# Side-chain edits in a minibinder against a DUF4157 domain-containing protein

The starting design is a 65-residue minibinder with two helices, modeled against a DUF4157 domain-containing protein from unclassified Acidobacteriota.

Target sequence: MSLLKSFLPSIAPKVQGWIEEQRAKHIGGARVLTDGEHERLAGYFPDAALTAARVKTVQRIENPPFLEGLLKQAAFFGIRVQFDFNGVSGITFVDCILVKEKAPSADLLFHEMVHVEQYRQLGTEGFVQAYVRGMVDGGLVYERIPLEAIASEMTARFAAGEKFNVADELAASLRARGYLQDDNTGRQGKC

Starting binder: MEIEVDVTPDNVPEVGEIALLILVHLYHMPPEDGEAEERSRRKQAALRRILREVERVMREEAEEQ

A model of the two together, with the target as the first chain:
Amino acid sequence: MSLLKSFLPSIAPKVQGWIEEQRAKHIGGARVLTDGEHERLAGYFPDAALTAARVKTVQRIENPPFLEGLLKQAAFFGIRVQFDFNGVSGITFVDCILVKEKAPSADLLFHEMVHVEQYRQLGTEGFVQAYVRGMVDGGLVYERIPLEAIASEMTARFAAGEKFNVADELAASLRARGYLQDDNTGRQGKC
Amino acid sequence: MEIEVDVTPDNVPEVGEIALLILVHLYHMPPEDGEAEERSRRKQAALRRILREVERVMREEAEEQ
């Protein structure tokens, strides 16, 4: 068992707060999916997910204010990291997808929509808990984070022209990993 | 990325939390192309090294219990 799990109670609320802050900042300026985007993804995602999704084209995805303070603390301890958002093609904050292109590729949009559905099934708190726990359990390797691995695998299938139901397969995968309860009412003990 | 941190029992709580939060941000923002991917991989490797050192120090502290 990794001792790094002891950090999860302190970091998870900060990650969740960041996600919620960014969503709140951007959601009002985001558009619904175009008819073409919706049609291209229909049959893969529940109509409710496609209808709820918002997309915002941004020239630059800025560091959140929380991250700037964090990087200053990091520098004090000798950790100097620069984030270059020119190297980021898209990011999802719950139902708000930020992209750099006015017309994002179908593959990019599909990948981000899998995250939207993960948020819908897990809730934001559940998503963050699954994400950070998966990160530690996978030895801090991106490709072993279950939520990212699922999204990448499904995107490859979509790109290959395979037809499948994302919500059904996601629910089964998340239950098998213990991220969802086994009953049909959702997460036990959550309102 | 420049790493000058000496992980000690006194700074483990801060260094561990900071390195994990930075790593989460890097992983949540997938790189756009191969050059960005390589830059991200180097940052990730450095953060993993720090976090392995954090875990080592925590393990040594637990053995003193």
């Amino acid at each position: 068992m990794s001792l790094l799990k002891s950090f999860l109670p302190s970091i998870a609320p900060k990650v969740q707060g960041w996600i919620e802050e960014q969503r709140a900042k951007h959601i009002g300026g985001a558009r619904v999916l175009t008819d073409g985007e919706h049609e291209r993804l229909a049959g893969y995602f529940p109509d409710a997910a496609l209808t709820a999704a918002r997309v915002k084209t941004v020239q630059r995805i800025e560091n959140p204010p929380f991250l700037e303070g964090l990087l200053k603390q990091a520098a004090f301890f000798g950790i100097r990291v620069q984030f270059d958002f020119n190297g980021v093609s898209g990011i999802t904050f719950v139902d708000c997808i930020l992209v750099k292109e006015k017309a994002p590729s179908a593959d990019l949009l599909f990948h981000e929509m899998v995250h939207v559905e993960q948020y819908r099934q897990l809730g934001t708190e559940g998503f963050v808990q699954a994400y950070v726990r998966g990160m530690v359990d996978g030895g801090l390797v991106y490709e072993r984070i279950p939520l990212e691995a699922i999204a990448s695998e499904m995107t490859a299938r979509f790109a290959a022209g395979e037809k499948f139901n994302v919500a059904d397969e996601l629910a089964a995968s998340l239950r098998a990993r213990g991220y969802l309860q086994d009953d049909n009412t959702g997460r036990q003990g959550k309102c | 990325m420049e790493i000058e941190v000496d992980v000690t029992p006194d700074n483990v709580p801060e260094v561990g939390e900071i390195a994990l939060l930075i790593l989460v941000h890097l992983y949540h923002m997938p790189p756009e192309d191969g050059e960005a991917e390589e830059r991200s991989r180097r940052k990730q490797a450095a953060l993993r090294r720090i976090l392995r050192e954090v875990e080592r120090v925590m393990r040594e502290e637990a053995e003193e219990q």

Helix 1 lays I18, L21, I22, V24 and Y27 across a largely hydrophobic target surface. Helix 2 reaches the target's N-terminal helix, while the binder's N-terminal segment and connecting loop run alongside target loops. All structures and binding effects are computed estimates that have not been tested experimentally.

Each mutant is compared with the parent sequence, meaning the best design up to that point. Edits always refer to binder residues.

## 1. E17I and Y27R

The predicted effect of E17I with Y27R is to reduce binding sharply. In the parent, both lie on helix 1: E17 forms a salt bridge with target K14, and Y27 sits among target Y131, M135, L140, Y142 and I145. The mutant cannot be placed reliably on the target. Losing the ion pair or putting a charge into hydrophobic surroundings could each be responsible.

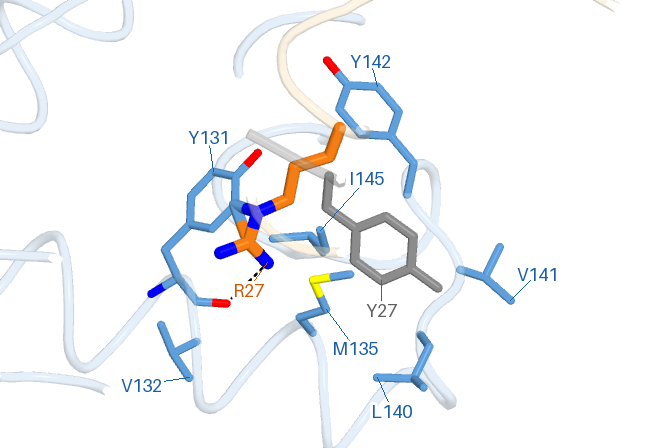
Y27R among target Y131, M135, L140, Y142 and I145, with the old side chain gray, the new one orange and target residues blue. In every panel, a dashed line is a polar contact in that particular model; the text goes by what most predictions agree on, which may be fewer bonds.

## 2. L21N

Predicted affinity following L21N turns out lower. The helix 1 leucine touches target I11, K14, F66 and L70, whereas asparagine reaches only I11 and L70. A polar amide may be costly to bury here, and asparagine also tends to destabilize helices.

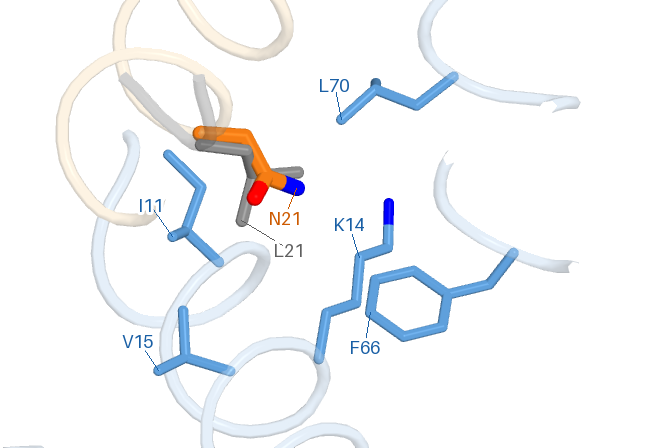
L21N beside target I11, K14, V15, F66 and L70.

## 3. E17Q and L26F

Our model suggests that E17Q with L26F hinders recognition of the target. Q17 gives up the salt bridge to target K14 for a hydrogen bond to S10 and contact with I11. At the end of helix 1, F26 keeps the leucine's contact with target F83 and adds V81, but binder L21 and H25 lose some packing. Either the lost charge or the added bulk may be at fault.

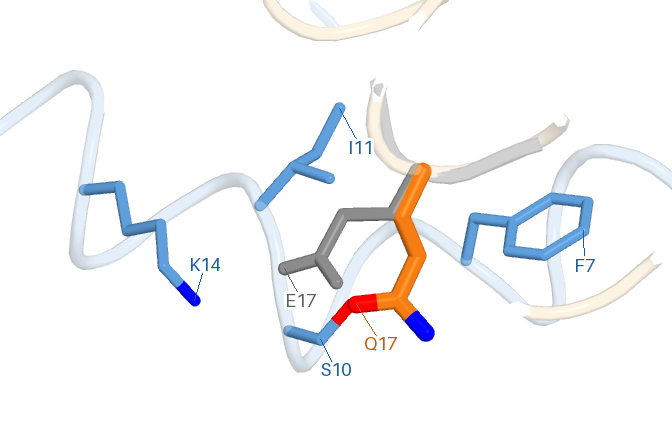
E17Q with target F7, S10, I11 and K14.

## 4. E2M and I22V

Under E2M and I22V, modeled affinity goes down. Near the binder's N-terminus, E2 makes a backbone hydrogen bond with target R80, while M2 has no persistent partner. On helix 1, the shorter V22 still meets target L70, V81 and F83 but loses L71. Underfilling this hydrophobic patch is a plausible cost, though it cannot be separated from E2M.

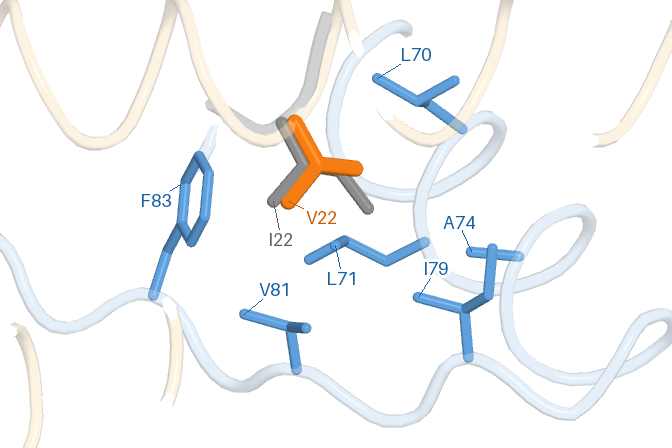
I22V facing target L70, L71, V81 and F83.

## 5. L51K

The L51K mutant is predicted to bind far less strongly than the parent sequence. L51 on helix 2 rests against target L4 and L140, and with lysine there the model finds no dependable binding arrangement. The likely cause is a charged group in a space between two leucines, which offer it no compensation.

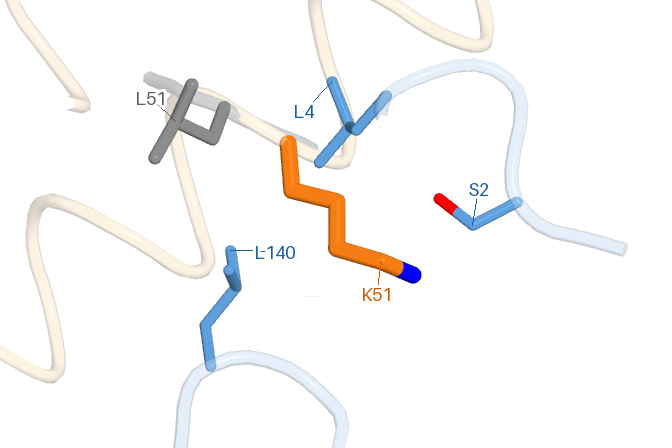
L51K laid onto the earlier design's pose, near target S2, L4 and L140.

## 6. E2D and V5D

What E2D with V5D is expected to do to binding is weaken it. The parent's N-terminal segment holds target R80 through the E2 backbone and target F77 and I79 through V5. Neither aspartate keeps a stable contact. Aspartate is a poor substitute for valine against nonpolar side chains, so this segment probably loosens, although the share due to each edit is unknown.

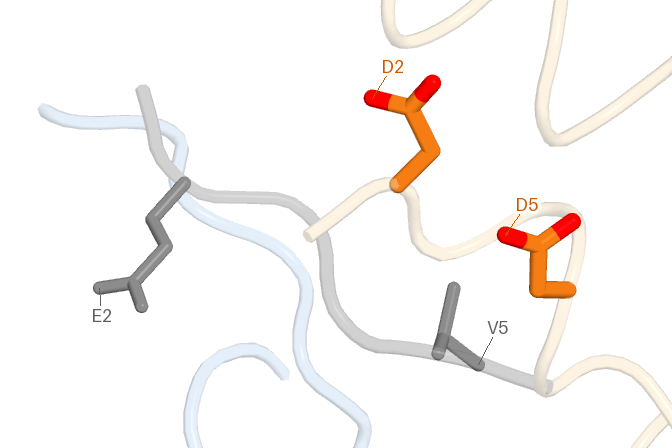
V5D and E2D, with the old binder laid onto the new pose and no target residue close enough to draw.

## 7. E4D and K43Y

Computed affinity after E4D and K43Y is much lower. In the parent, E4 bonds to the backbone of target G78 and pairs with R80, while K43 on helix 2 lies against target V81 and bonds to the Q82 backbone. The mutant's placement is too uncertain to assign contacts. A shorter acid may miss the arginine, and a rigid ring may not fit where the flexible lysine does.

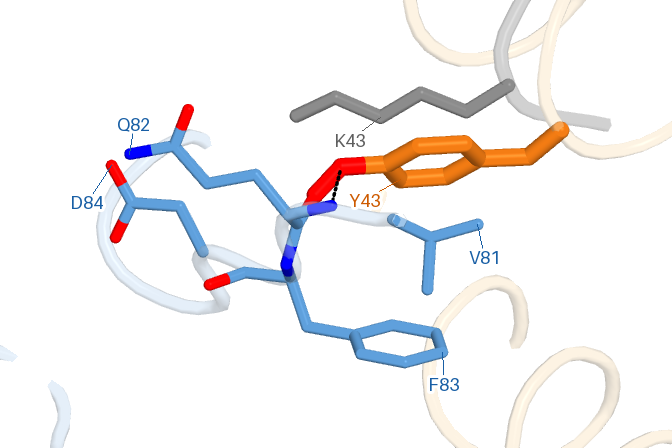
K43Y alongside target V81, Q82, F83 and D84.

## 8. L21I and Y27M

Our model suggests that L21I with Y27M leaves recognition about the same. I21 retains target I11 and L70 but loses K14 and F66. M27 gives up target Y131 and the tyrosine's hydrogen bond to the L140 backbone, yet keeps the other hydrophobic contacts and adds V141. Both sites appear to accept other nonpolar shapes, unless the edits offset each other. The starting design remains the parent.

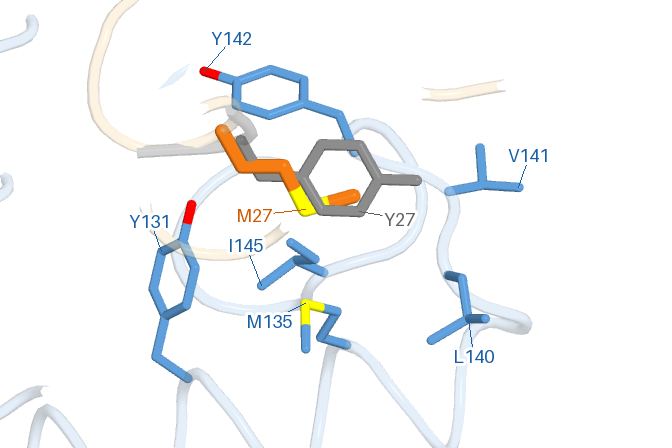
Y27M among target Y131, M135, L140, V141, Y142 and I145.

## 9. H28M

For H28M, the predicted consequence for complex formation is a gain. At the end of helix 1, histidine touches only target W18, whereas methionine also reaches I19 and Y131. Its flexible, nonpolar side chain probably fills this aromatic-lined recess better than the polar ring does. H28M is carried forward.

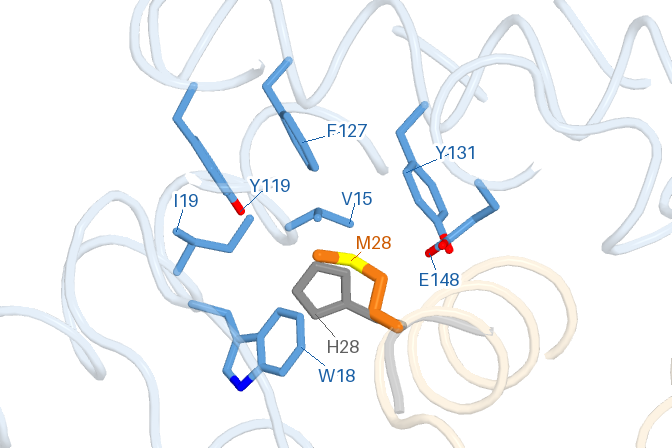
H28M with target W18, I19, Y131 and their neighbors.

## 10. E55D

Under E55D, predicted affinity holds steady. In the current parent, E55 on helix 2 contacts only target L4. Aspartate keeps this and adds hydrogen bonds to target S2 and the L3 backbone. These bonds lie at the rim of the interface, where competition from water may limit their value. The edit is not kept.

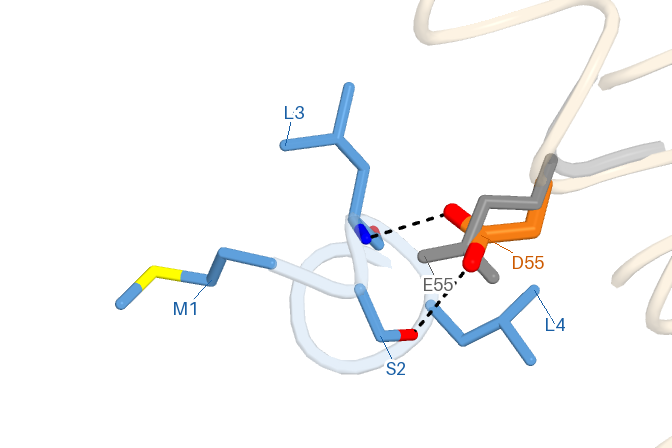
E55D beside target M1, S2, L3 and L4.

## 11. L21T

The L21T mutant seems, in the model, to bind about as strongly as the parent sequence. Threonine retains only target L70, losing I11, K14 and F66. It thus packs less than the unfavorable asparagine did in an earlier parent, so lost contacts do not explain the difference. The cost there may be specific to the amide. L21 stays.

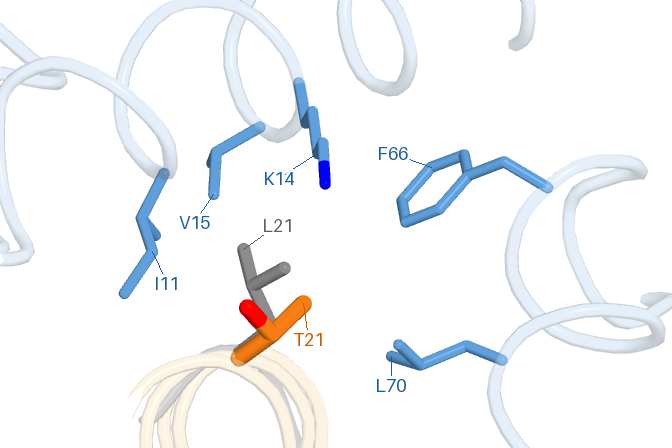
L21T near target I11, K14, V15, F66 and L70.

## 12. I22L and P30R

The expected effect of I22L with P30R is to improve binding. L22 keeps target F83 and trades L71 for L70. In the connecting loop, P30 only grazes target residues 87–90. R30 makes backbone hydrogen bonds with target S89 and G90, bonds to H111 and Y142, and forms salt bridges with E112 and E148.

Arginine supplies a backbone NH that proline lacks, along with a long cationic side chain suited to this acidic site. It is the likelier source of the gain, though neither edit is tested alone. Both are carried forward.

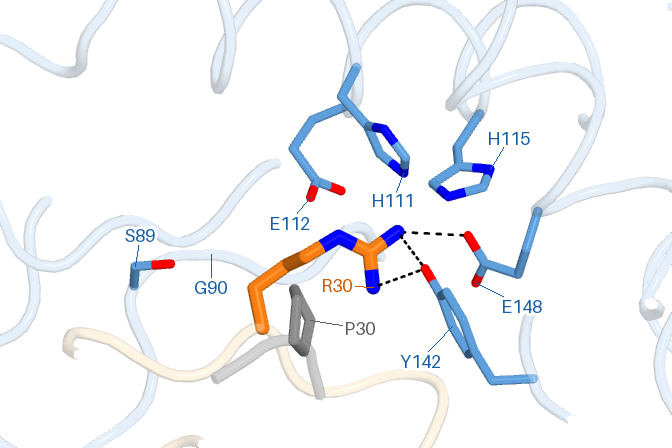
P30R with target S89, G90, H111, E112, H115, Y142 and E148.

## 13. E14D

Modeled affinity following E14D is essentially unchanged. Both acids touch target F77 from helix 1, suggesting that side-chain length matters little here. Binder R30 loses its salt bridge to target E112 without evident penalty. The edit is not kept.

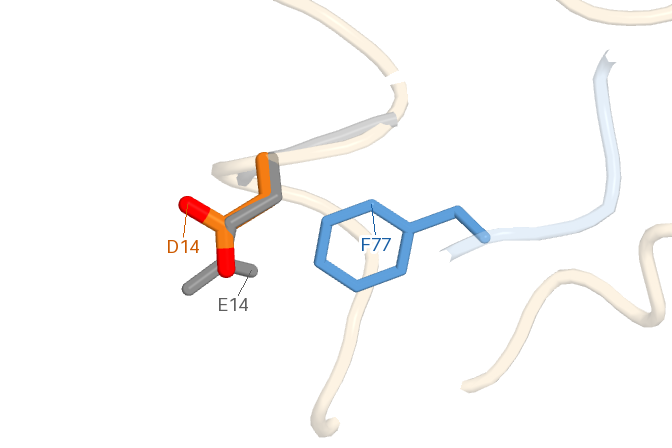
E14D next to target F77.

## 14. V24L and Y27F

Our model suggests that V24L with Y27F enhances recognition of the target. On helix 1, L24 keeps target V15, Y131 and M135 and extends to W18. F27 loses the hydrogen bond to the target L140 backbone but preserves the ring's packing and adds V141. Fuller hydrophobic packing may outweigh the lost bond, though neither edit can be credited individually. Both join the parent sequence.

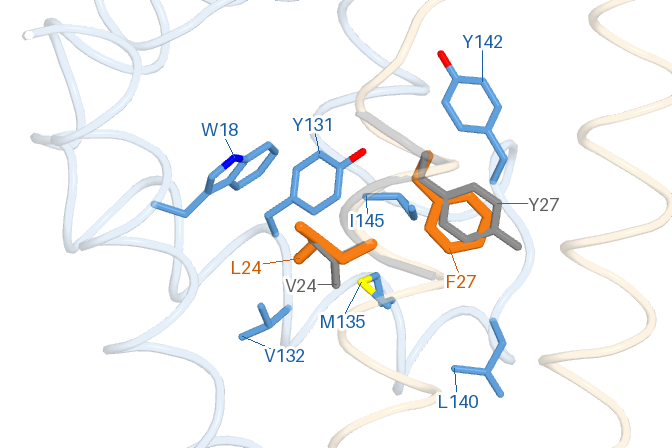
Y27F and V24L against target W18, Y131, M135, L140, Y142 and I145.

## 15. F27Y and M28L

For F27Y with M28L, the computed result is a loss of binding strength. Y27 regains its bond to the target L140 backbone and loses V141, while L28 touches target W18 and Y131 just as methionine does. Nearby, binder R30 loses contact with target G90, E112 and H115. The restored hydroxyl or the branched leucine may disturb the adjoining loop, but the contacts do not settle which. Neither edit is kept.

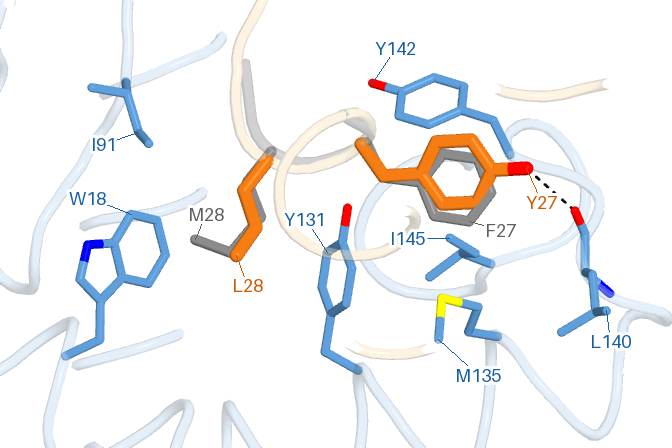
F27Y and M28L with target W18, I91, Y131, M135, L140 and Y142.

## The resulting design

The best design overall is mutant 14, which carries I22L, V24L, Y27F, H28M and P30R. It is predicted to bind far better than the starting design, with a confidently modeled interface.

Final binder: MEIEVDVTPDNVPEVGEIALLLLLHLFMMRPEDGEAEERSRRKQAALRRILREVERVMREEAEEQ

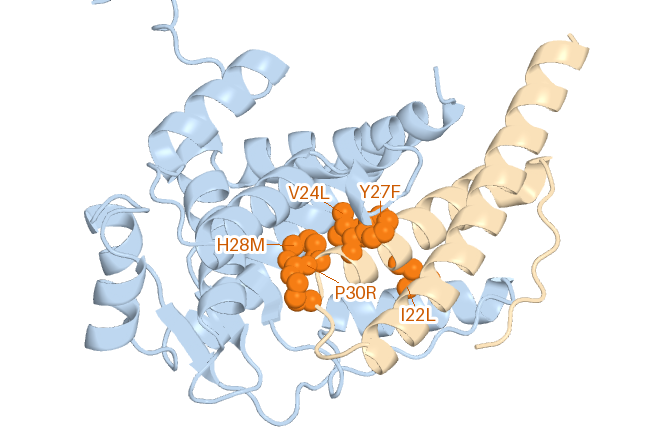
The final complex, with the target pale blue, the binder pale orange and side chains that differ from the start as orange spheres.

## What the target favors

The predictions favor a hydrophobic helix 1 whose C-terminal end fills the surface around target W18, Y131 and M135. The best combination is leucine at binder position 24, phenylalanine at 27 and methionine at 28, with only the methionine's benefit shown in isolation. Binder I18 and L22 cover the patch around target L70, and helix 2 favors leucine over lysine at 51, between target L4 and L140.

In the connecting loop, the models favor arginine at binder position 30, with its backbone against target S89 and G90 and its charge near E112 and E148. Binder E2, E4, V5, E17, L26 and K43 are best retained, although the evidence comes only from paired edits. Positions 14 and 55 accept either acid, and 21 tolerates threonine.

The predictions argue against asparagine at 21, lysine at 51 and, less certainly, charges at 5 or 27 and a smaller side chain at 22. Extra hydrogen bonds at the rim bring no clear predicted benefit.